Interviewer: The target is a nucleotide modification associated domain-containing protein from a viral metagenome.

Target sequence: MNRVQINRVEQMKKIQNEALELFTRKNIDYGDAFAKYGVIGVLMRIEDKLQRSMSITKNGVNLIKDEGIRDTLIDLHNYSAMALMLLDEEL

Starting nanobody, numbered sequentially rather than by an antibody scheme: QVQLQESGGGLVQPGGSLRLSCAASGDILSFFGQGWYRQSPGKQRELVATIFRNGITLHVYSVKGRFTISRENAKNAWYLQMNSLKPEDTGVYYCHAEDDDFEDSWGQGTQVTVSS

This is the structural model for those sequences.
């Protein structure tokens, strides 16, 4: 009975490796297209992903039950990193 | 594949106004954003303004206060109102749309000439 040891650092590493693989594939295809409008453009992509992934009503927030919530969260992870890339270049 | 068609270019005197229109053959809200670019003689195509799906707009500094991008979702169309035109605004203006995967769609371009 080998119980997988819960280690949040290892969980984070696995998610980051998956996100890096996705970023790498998209970067081959699109290059610096994400930088087109600077940091503001990436922030608009983040806002758009959130709006399209959730329903907000007076009774609360619900995940839209459409297929791609995990893919959306991986995209948001990468978009945050991409915004930091552009912010660091401005310094 | 969505087709984009510009109209409204022409010759105008400094200080004058023009309104560019772009019509799309498909639903524009399926795109992340719509915009306008321009290309002056001897220069590369440059961003002028963008309107995002959420309605927030971005204008480059050189046109702020003079140009306004707007959108009519029901008509699958967006516009560039250009006021207080200057000779340096001369160029070919392209309408633009960007999808969720950073793929660009372009119109054919319309000439804007600001000259006495």
């Amino acid at each position: 009975m080998n119980r997988v040891q819960i280690n949040r650092v290892e969980q984070m590493k696995k998610i980051q490796n998956e996100a890096l693989e996705l970023f790498t594939r998209k970067n081959i295809d699109y290059g610096d297209a994400f930088a087109k409008y600077g940091v503001i453009g990436v922030l608009m992509r983040i806002e758009d992903k959130l709006q399209r992934s959730m329903s907000i009503t007076k009774n609360g927030v619900n995940l839209i039950k459409d297929e791609g919530i995990r893919d959306t969260l991986i995209d948001l992870h990468n978009y945050s990193a991409m915004a930091l890339m552009l912010l660091d270049e401005e310094l | 594949q969505v087709q984009l068609q510009e109209s409204g270019g022409g010759l105008v005197q400094p200080g004058g106004s023009l309104r560019l229109s772009c019509a799309a053959s498909g639903d524009i809200l399926s795109f992340f954003g719509q915009g306008w670019y321009r290309q002056s003689p001897g220069k590369q195509r440059e961003l002028v303004a963008t309107i995002f799906r959420n309605g927030i707009t971005l204008h480059v500094y050189s046109v702020k206060g003079r140009f306004t991008i707007s959108r009519e979702n029901a008509k699958n169309a967006w516009y560039l109102q250009m006021n207080s035109l200057k000779p340096e605004d001369t160029g070919v203006y392209y309408c633009h749309a960007e999808d969720d995967d950073f793929e660009d769609s372009w119109g054919q371009g319309t000439q804007v000439t600001v000259s006495s």

Designer: All structures and binding outcomes here are computed predictions, not laboratory measurements.

Interviewer: What happens with Phe52Tyr, in the binder's CDR2 loop?

Designer: It scores below the starting design, which remains our template. Phe52 rests against the target's Tyr37 and Met44, whereas tyrosine keeps only Met44. Target Tyr37 also loses the binder's Leu47, Thr50 and Leu58, and leans on its Glu98 and Phe102 instead. The added hydroxyl seems to disturb a largely hydrophobic cluster.

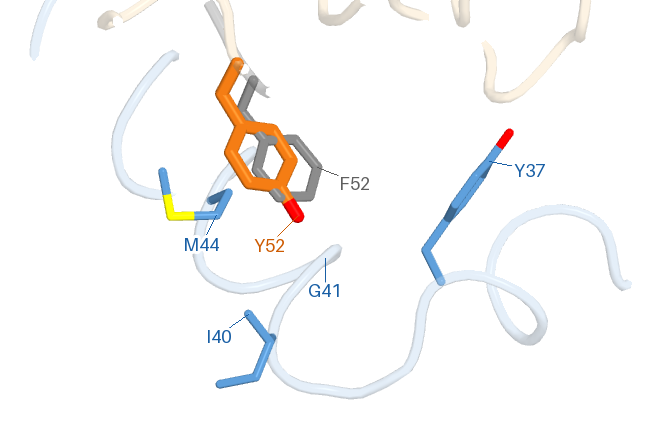
Phe52Tyr, with the old side chain gray, the new one orange, and target Tyr37, Ile40, Gly41 and Met44 blue. In every panel, a dashed line is a polar contact in that particular model; a bond that most other predictions lack is treated as absent in the text.

Interviewer: And Asn54Asp, in the same loop?

Designer: The modelled interface deteriorates. The neutral amide of Asn54 hydrogen-bonds to the target's Glu47. Aspartate has a similar shape, but loses that bond and puts a negative charge beside the glutamate, so repulsion is a likely cause.

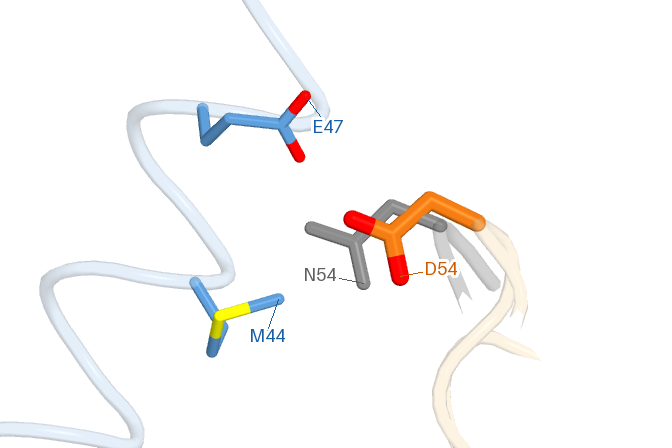
Asn54Asp beside target Met44 and Glu47.

Interviewer: What about Phe32Val in CDR1 together with Asp104Glu in CDR3?

Designer: That candidate scores far below the template. Phe32 lies against the target's Met44, Arg45 and Asp48, while Asp104 forms a salt bridge with target Lys36. No reliable binding arrangement emerges for the pair, so I can't describe new contacts or say which substitution is responsible.

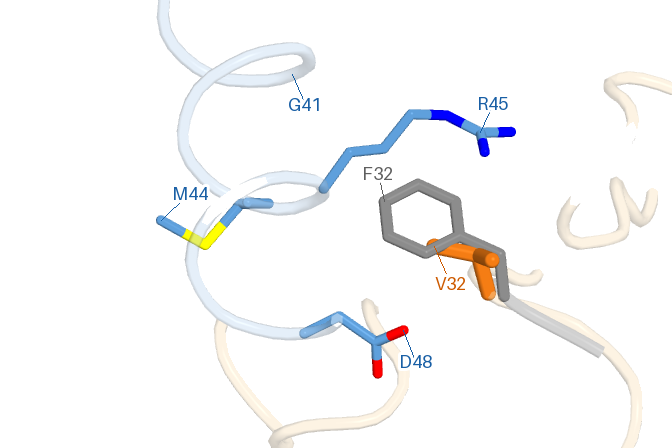
Phe32Val with target Gly41, Met44, Arg45 and Asp48.

Interviewer: How does Glu98Arg, in CDR3, fare?

Designer: The modelled interface deteriorates sharply. Glu98 makes salt bridges to the target's Lys36 and Arg45 and a hydrogen bond to its Tyr37. The arginine variant can't be placed with confidence, but a positive charge would presumably be repelled where a negative one is attracted.

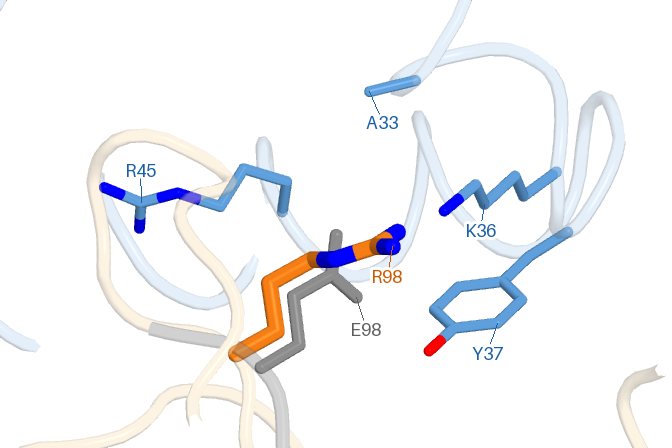
Glu98Arg with target Ala33, Lys36, Tyr37 and Arg45.

Interviewer: Next is Ile56Val in CDR2 with Phe102Tyr in CDR3.

Designer: The modelled interface improves, and this candidate becomes the template. Valine, one carbon smaller, still touches the target's Met44. Tyrosine sits against target Tyr30, Ala33, Phe34 and Arg45, just as phenylalanine does. These unchanged contacts don't explain the gain, and neither substitution can take the credit alone.

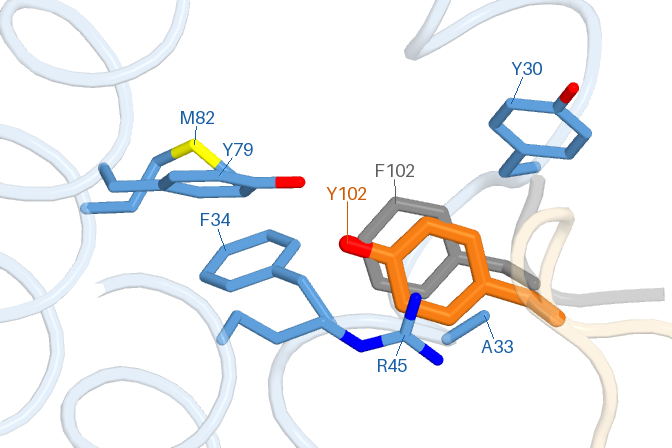
Phe102Tyr among target Tyr30, Ala33, Phe34, Arg45, Tyr79 and Met82.

Interviewer: What do Glu98Tyr and Tyr102Trp do together in CDR3?

Designer: They score far below the new template. Tyr98 still touches the target's Tyr37, but gives up the hydrogen bond to it and the salt bridges to target Lys36 and Arg45. The bulkier Trp102 loses contact with target Tyr30. Lost charge pairing would fit the Glu98Arg result, though either substitution could contribute.

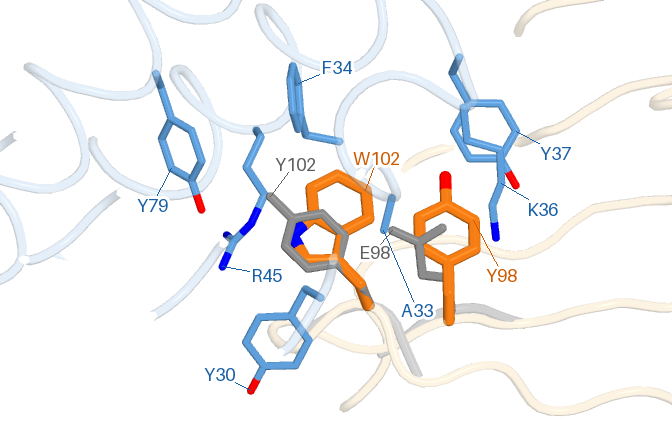
Glu98Tyr and Tyr102Trp with target residues including Tyr30, Lys36, Tyr37 and Arg45.

Interviewer: And Phe32Trp combined with Asn54Gln?

Designer: Here the modelled interface deteriorates. Trp32 keeps phenylalanine's target partners, Met44, Arg45 and Asp48. Gln54 still hydrogen-bonds to target Glu47, though it no longer nestles against it, and adds a bond to the backbone of Met44. The contacts offer no clear cause.

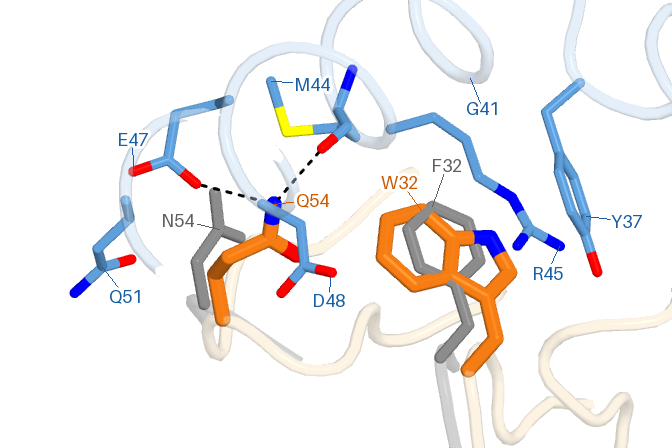
Phe32Trp and Asn54Gln with target residues including Met44, Arg45, Glu47 and Asp48.

Interviewer: What does Asn54Gln do alone?

Designer: It scores about level with the template, so Asn54 stays. The longer amide trades the hydrogen bond to target Glu47 for bonds to Asp48 and the Met44 backbone, while the binder's Phe32 exchanges target Asp48 for Tyr37. Since glutamine is tolerated, the previous loss probably comes from Trp32, alone or in combination.

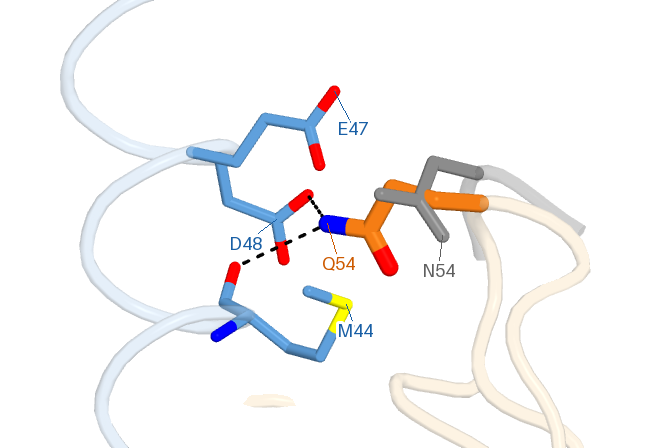
Asn54Gln beside target Met44, Glu47 and Asp48.

Interviewer: How about Leu58Ile, in CDR2?

Designer: The modelled interface holds steady, and the template keeps leucine. Both isomers touch the target's Tyr37, suggesting that this hydrophobic contact cares little about where the side chain branches.

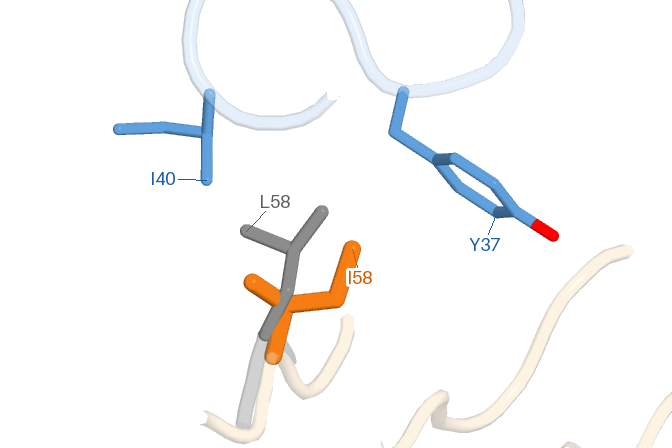
Leu58Ile near target Tyr37 and Ile40.

Interviewer: And Thr50Gln, also in CDR2?

Designer: This scores about the same as the template and isn't carried forward. Glutamine preserves threonine's contact with target Tyr37 and adds a hydrogen bond to it. That bond may only repay the cost of shedding water and immobilizing a longer side chain.

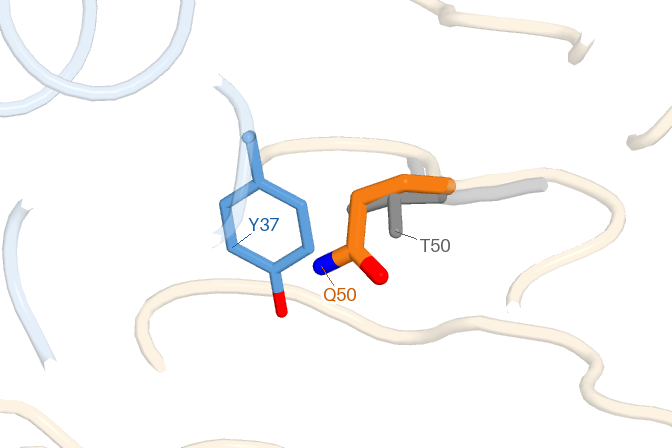
Thr50Gln beside target Tyr37.

Interviewer: What comes of Phe52Thr?

Designer: The candidate scores below the template. Threonine retains the target's Met44 but loses its Tyr37. The binder's Val56 also leaves Met44, and its Glu98 stops hydrogen-bonding to target Tyr37. New hydrogen bonds, including one from binder Asn54 to target Asp48, apparently can't make up for the missing ring.

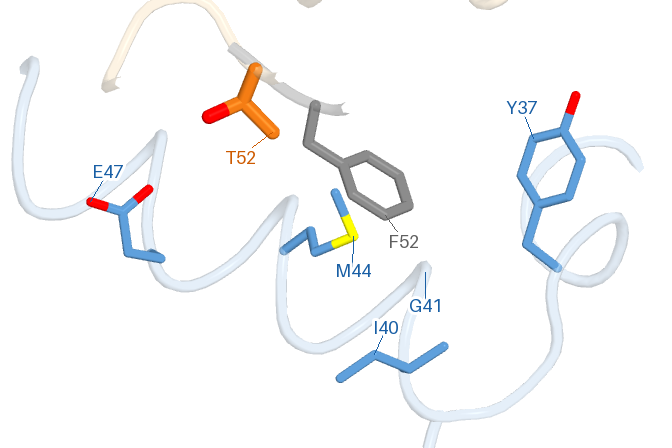
Phe52Thr with target Tyr37, Ile40, Gly41, Met44 and Glu47.

Interviewer: Back in CDR1, what about Phe32Glu?

Designer: The modelled interface deteriorates badly. Of phenylalanine's packing against target Met44, Arg45 and Asp48, glutamate keeps only Arg45, and its charge lands near the negative Asp48. Although this patch contains charged residues, it seems to prefer a nonpolar ring lying across them.

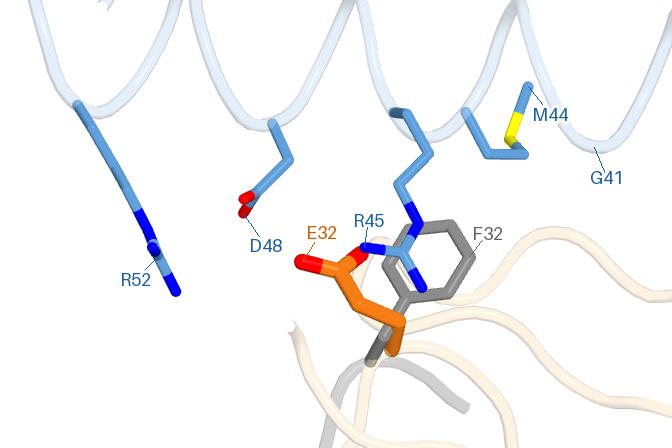
Phe32Glu with target Gly41, Met44, Arg45, Asp48 and Arg52.

Interviewer: How does Asn54Asp behave on the current template?

Designer: It scores far below it. Once more, the hydrogen bond to target Glu47 gives way to neighbouring negative charges. With glutamine tolerated and aspartate penalized in both backgrounds, charge is the likeliest problem.

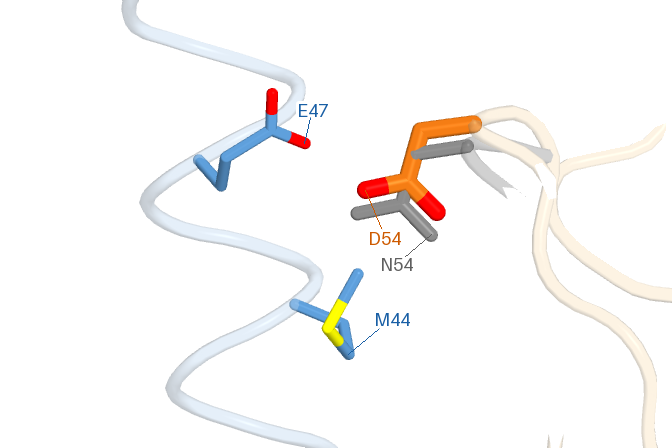
Asn54Asp near target Met44 and Glu47.

Interviewer: What about Phe52Val with Asp99Tyr, spanning CDR2 and CDR3?

Designer: The modelled interface deteriorates severely. In the template, Phe52 covers target Tyr37 and Met44, and Asp99 has a backbone hydrogen bond to target Arg45. This candidate has no dependable placement on the target. Losing the ring is a plausible cause, but its effect can't be separated from that of Tyr99.

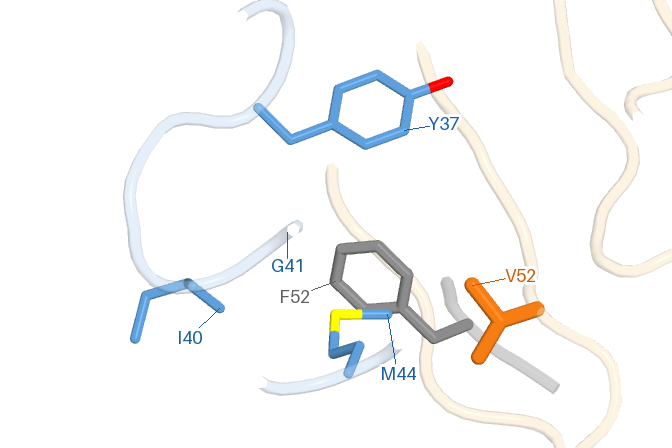
Phe52Val with target Tyr37, Ile40, Gly41 and Met44.

Interviewer: And Asp99Glu by itself?

Designer: It scores above the template and takes its place. The backbone hydrogen bond from Asp99 to target Arg45 disappears, as does the one from binder Asp100, and Glu99 makes no lasting contact with the target. Meanwhile the binder's Phe32 gains contact with target Tyr37. The longer side chain may act indirectly through loop shape, but the contacts don't settle the reason.

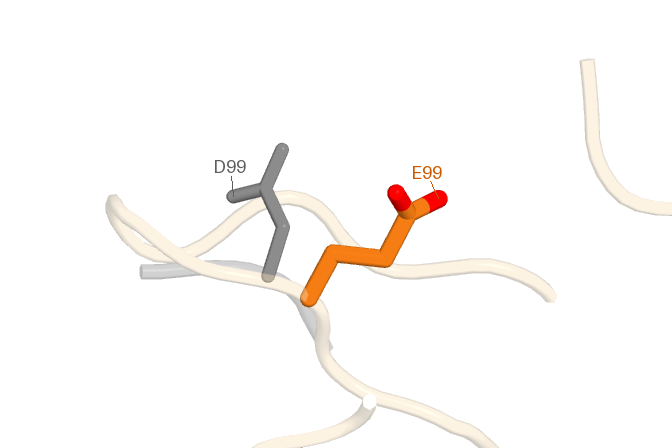
Asp99Glu, with no target residue close enough to be drawn.

Interviewer: What does Phe52Ser do on that template?

Designer: It scores far below. Phe52 now spans the target's Tyr37, Gly41 and Met44, and with serine the complex is too uncertain to interpret. A small polar side chain presumably leaves that surface uncovered.

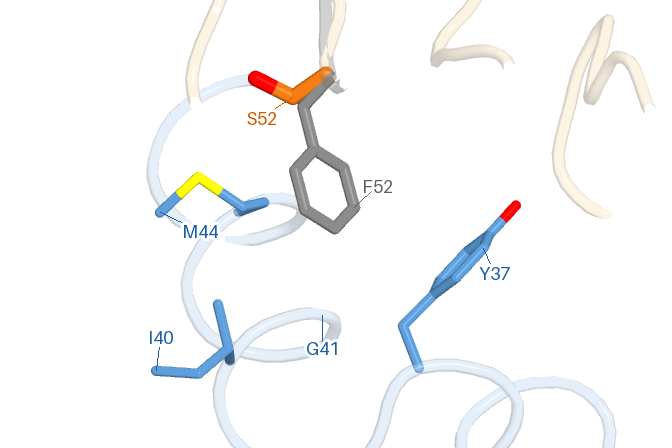
Phe52Ser laid onto the earlier design's pose, with target Tyr37, Ile40, Gly41 and Met44.

Interviewer: And Phe32Arg?

Designer: The modelled interface deteriorates greatly. Phe32 lies across target Tyr37, Met44, Arg45 and Asp48, and no trustworthy arrangement appears with arginine. One might expect it to pair with Asp48, but it would also be near the positive Arg45, and it probably can't reproduce the ring's packing.

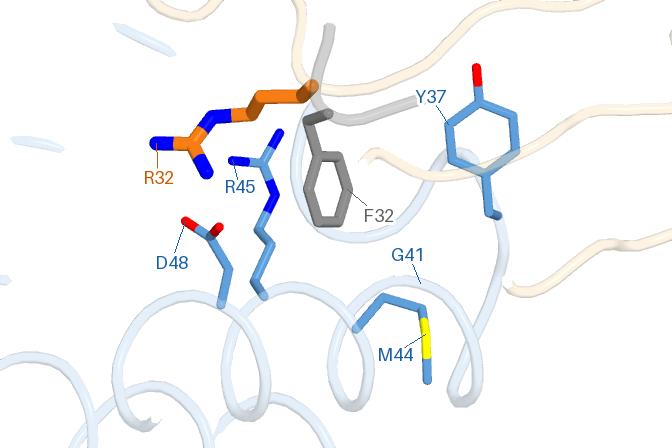
Phe32Arg with target Tyr37, Gly41, Met44, Arg45 and Asp48.

Interviewer: How do His96Met and Asp100Tyr, both in CDR3, fare?

Designer: Together they score far below the template. His96 rests on target Tyr37, while methionine only grazes it and Lys36. Tyr100 escapes aspartate's proximity to target Asp48 and hydrogen-bonds to target Lys49, but the salt bridge to target Arg52 becomes simple packing. The binder's Asn54 and Glu98 also lose their hydrogen bonds to target Glu47 and Tyr37, respectively. These losses seem to outweigh the gains, though neither substitution is isolated.

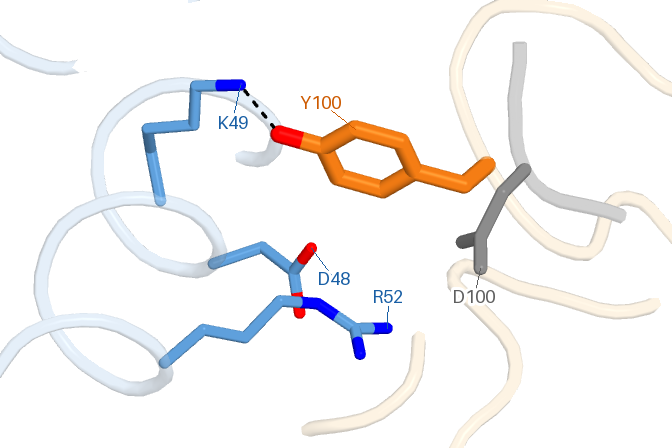
Asp100Tyr with target Asp48, Lys49 and Arg52.

Interviewer: Which design comes out best overall?

Designer: The one carrying Ile56Val, Asp99Glu and Phe102Tyr, all conservative substitutions. It scores far above the starting design, and its interface is predicted with moderate confidence.

Final sequence: QVQLQESGGGLVQPGGSLRLSCAASGDILSFFGQGWYRQSPGKQRELVATIFRNGVTLHVYSVKGRFTISRENAKNAWYLQMNSLKPEDTGVYYCHAEEDDYEDSWGQGTQVTVSS

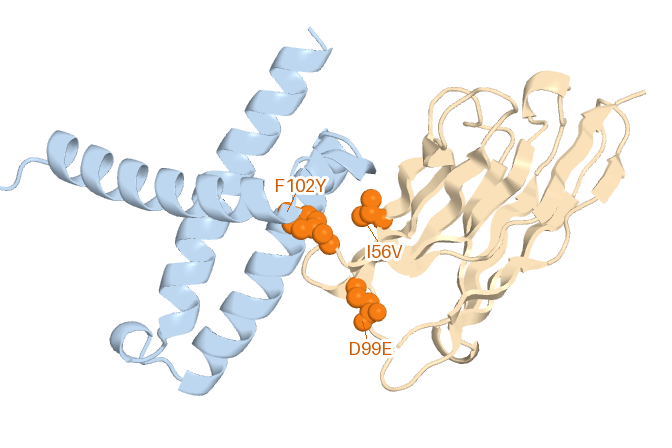
The whole final complex, with the target pale blue, the binder pale orange, and the side chains changed by Ile56Val, Asp99Glu and Phe102Tyr as orange spheres.

Interviewer: So what does this target want from a binder?

Designer: The predictions favor phenylalanine at binder positions 32 and 52, covering the helical surface around target Tyr37 and Met44. Every candidate that replaces either scores lower, even with another aromatic residue. Nearby there is more latitude: the binder accepts valine at 56, isoleucine at 58 and glutamine at 50.

Around that core, they favor matched polar chemistry. Binder Glu98 pairs with target Lys36 and Arg45, and a neutral amide at binder position 54 suits target Glu47. The best design also has Tyr102 against target Tyr30, Ala33, Phe34 and Arg45, and salt bridges from Asp100 and Asp104 to target Arg52 and Lys36, although those binder positions change only in pairs. Glutamate is favored over aspartate at 99 despite having no steady partner.

For predicted binding, avoid either charge at 32, small side chains or an added hydroxyl at 52, aspartate at 54, and giving up the negative charge at 98. Nor should an extra hydrogen bond be expected to compensate for lost ring packing or charge pairing.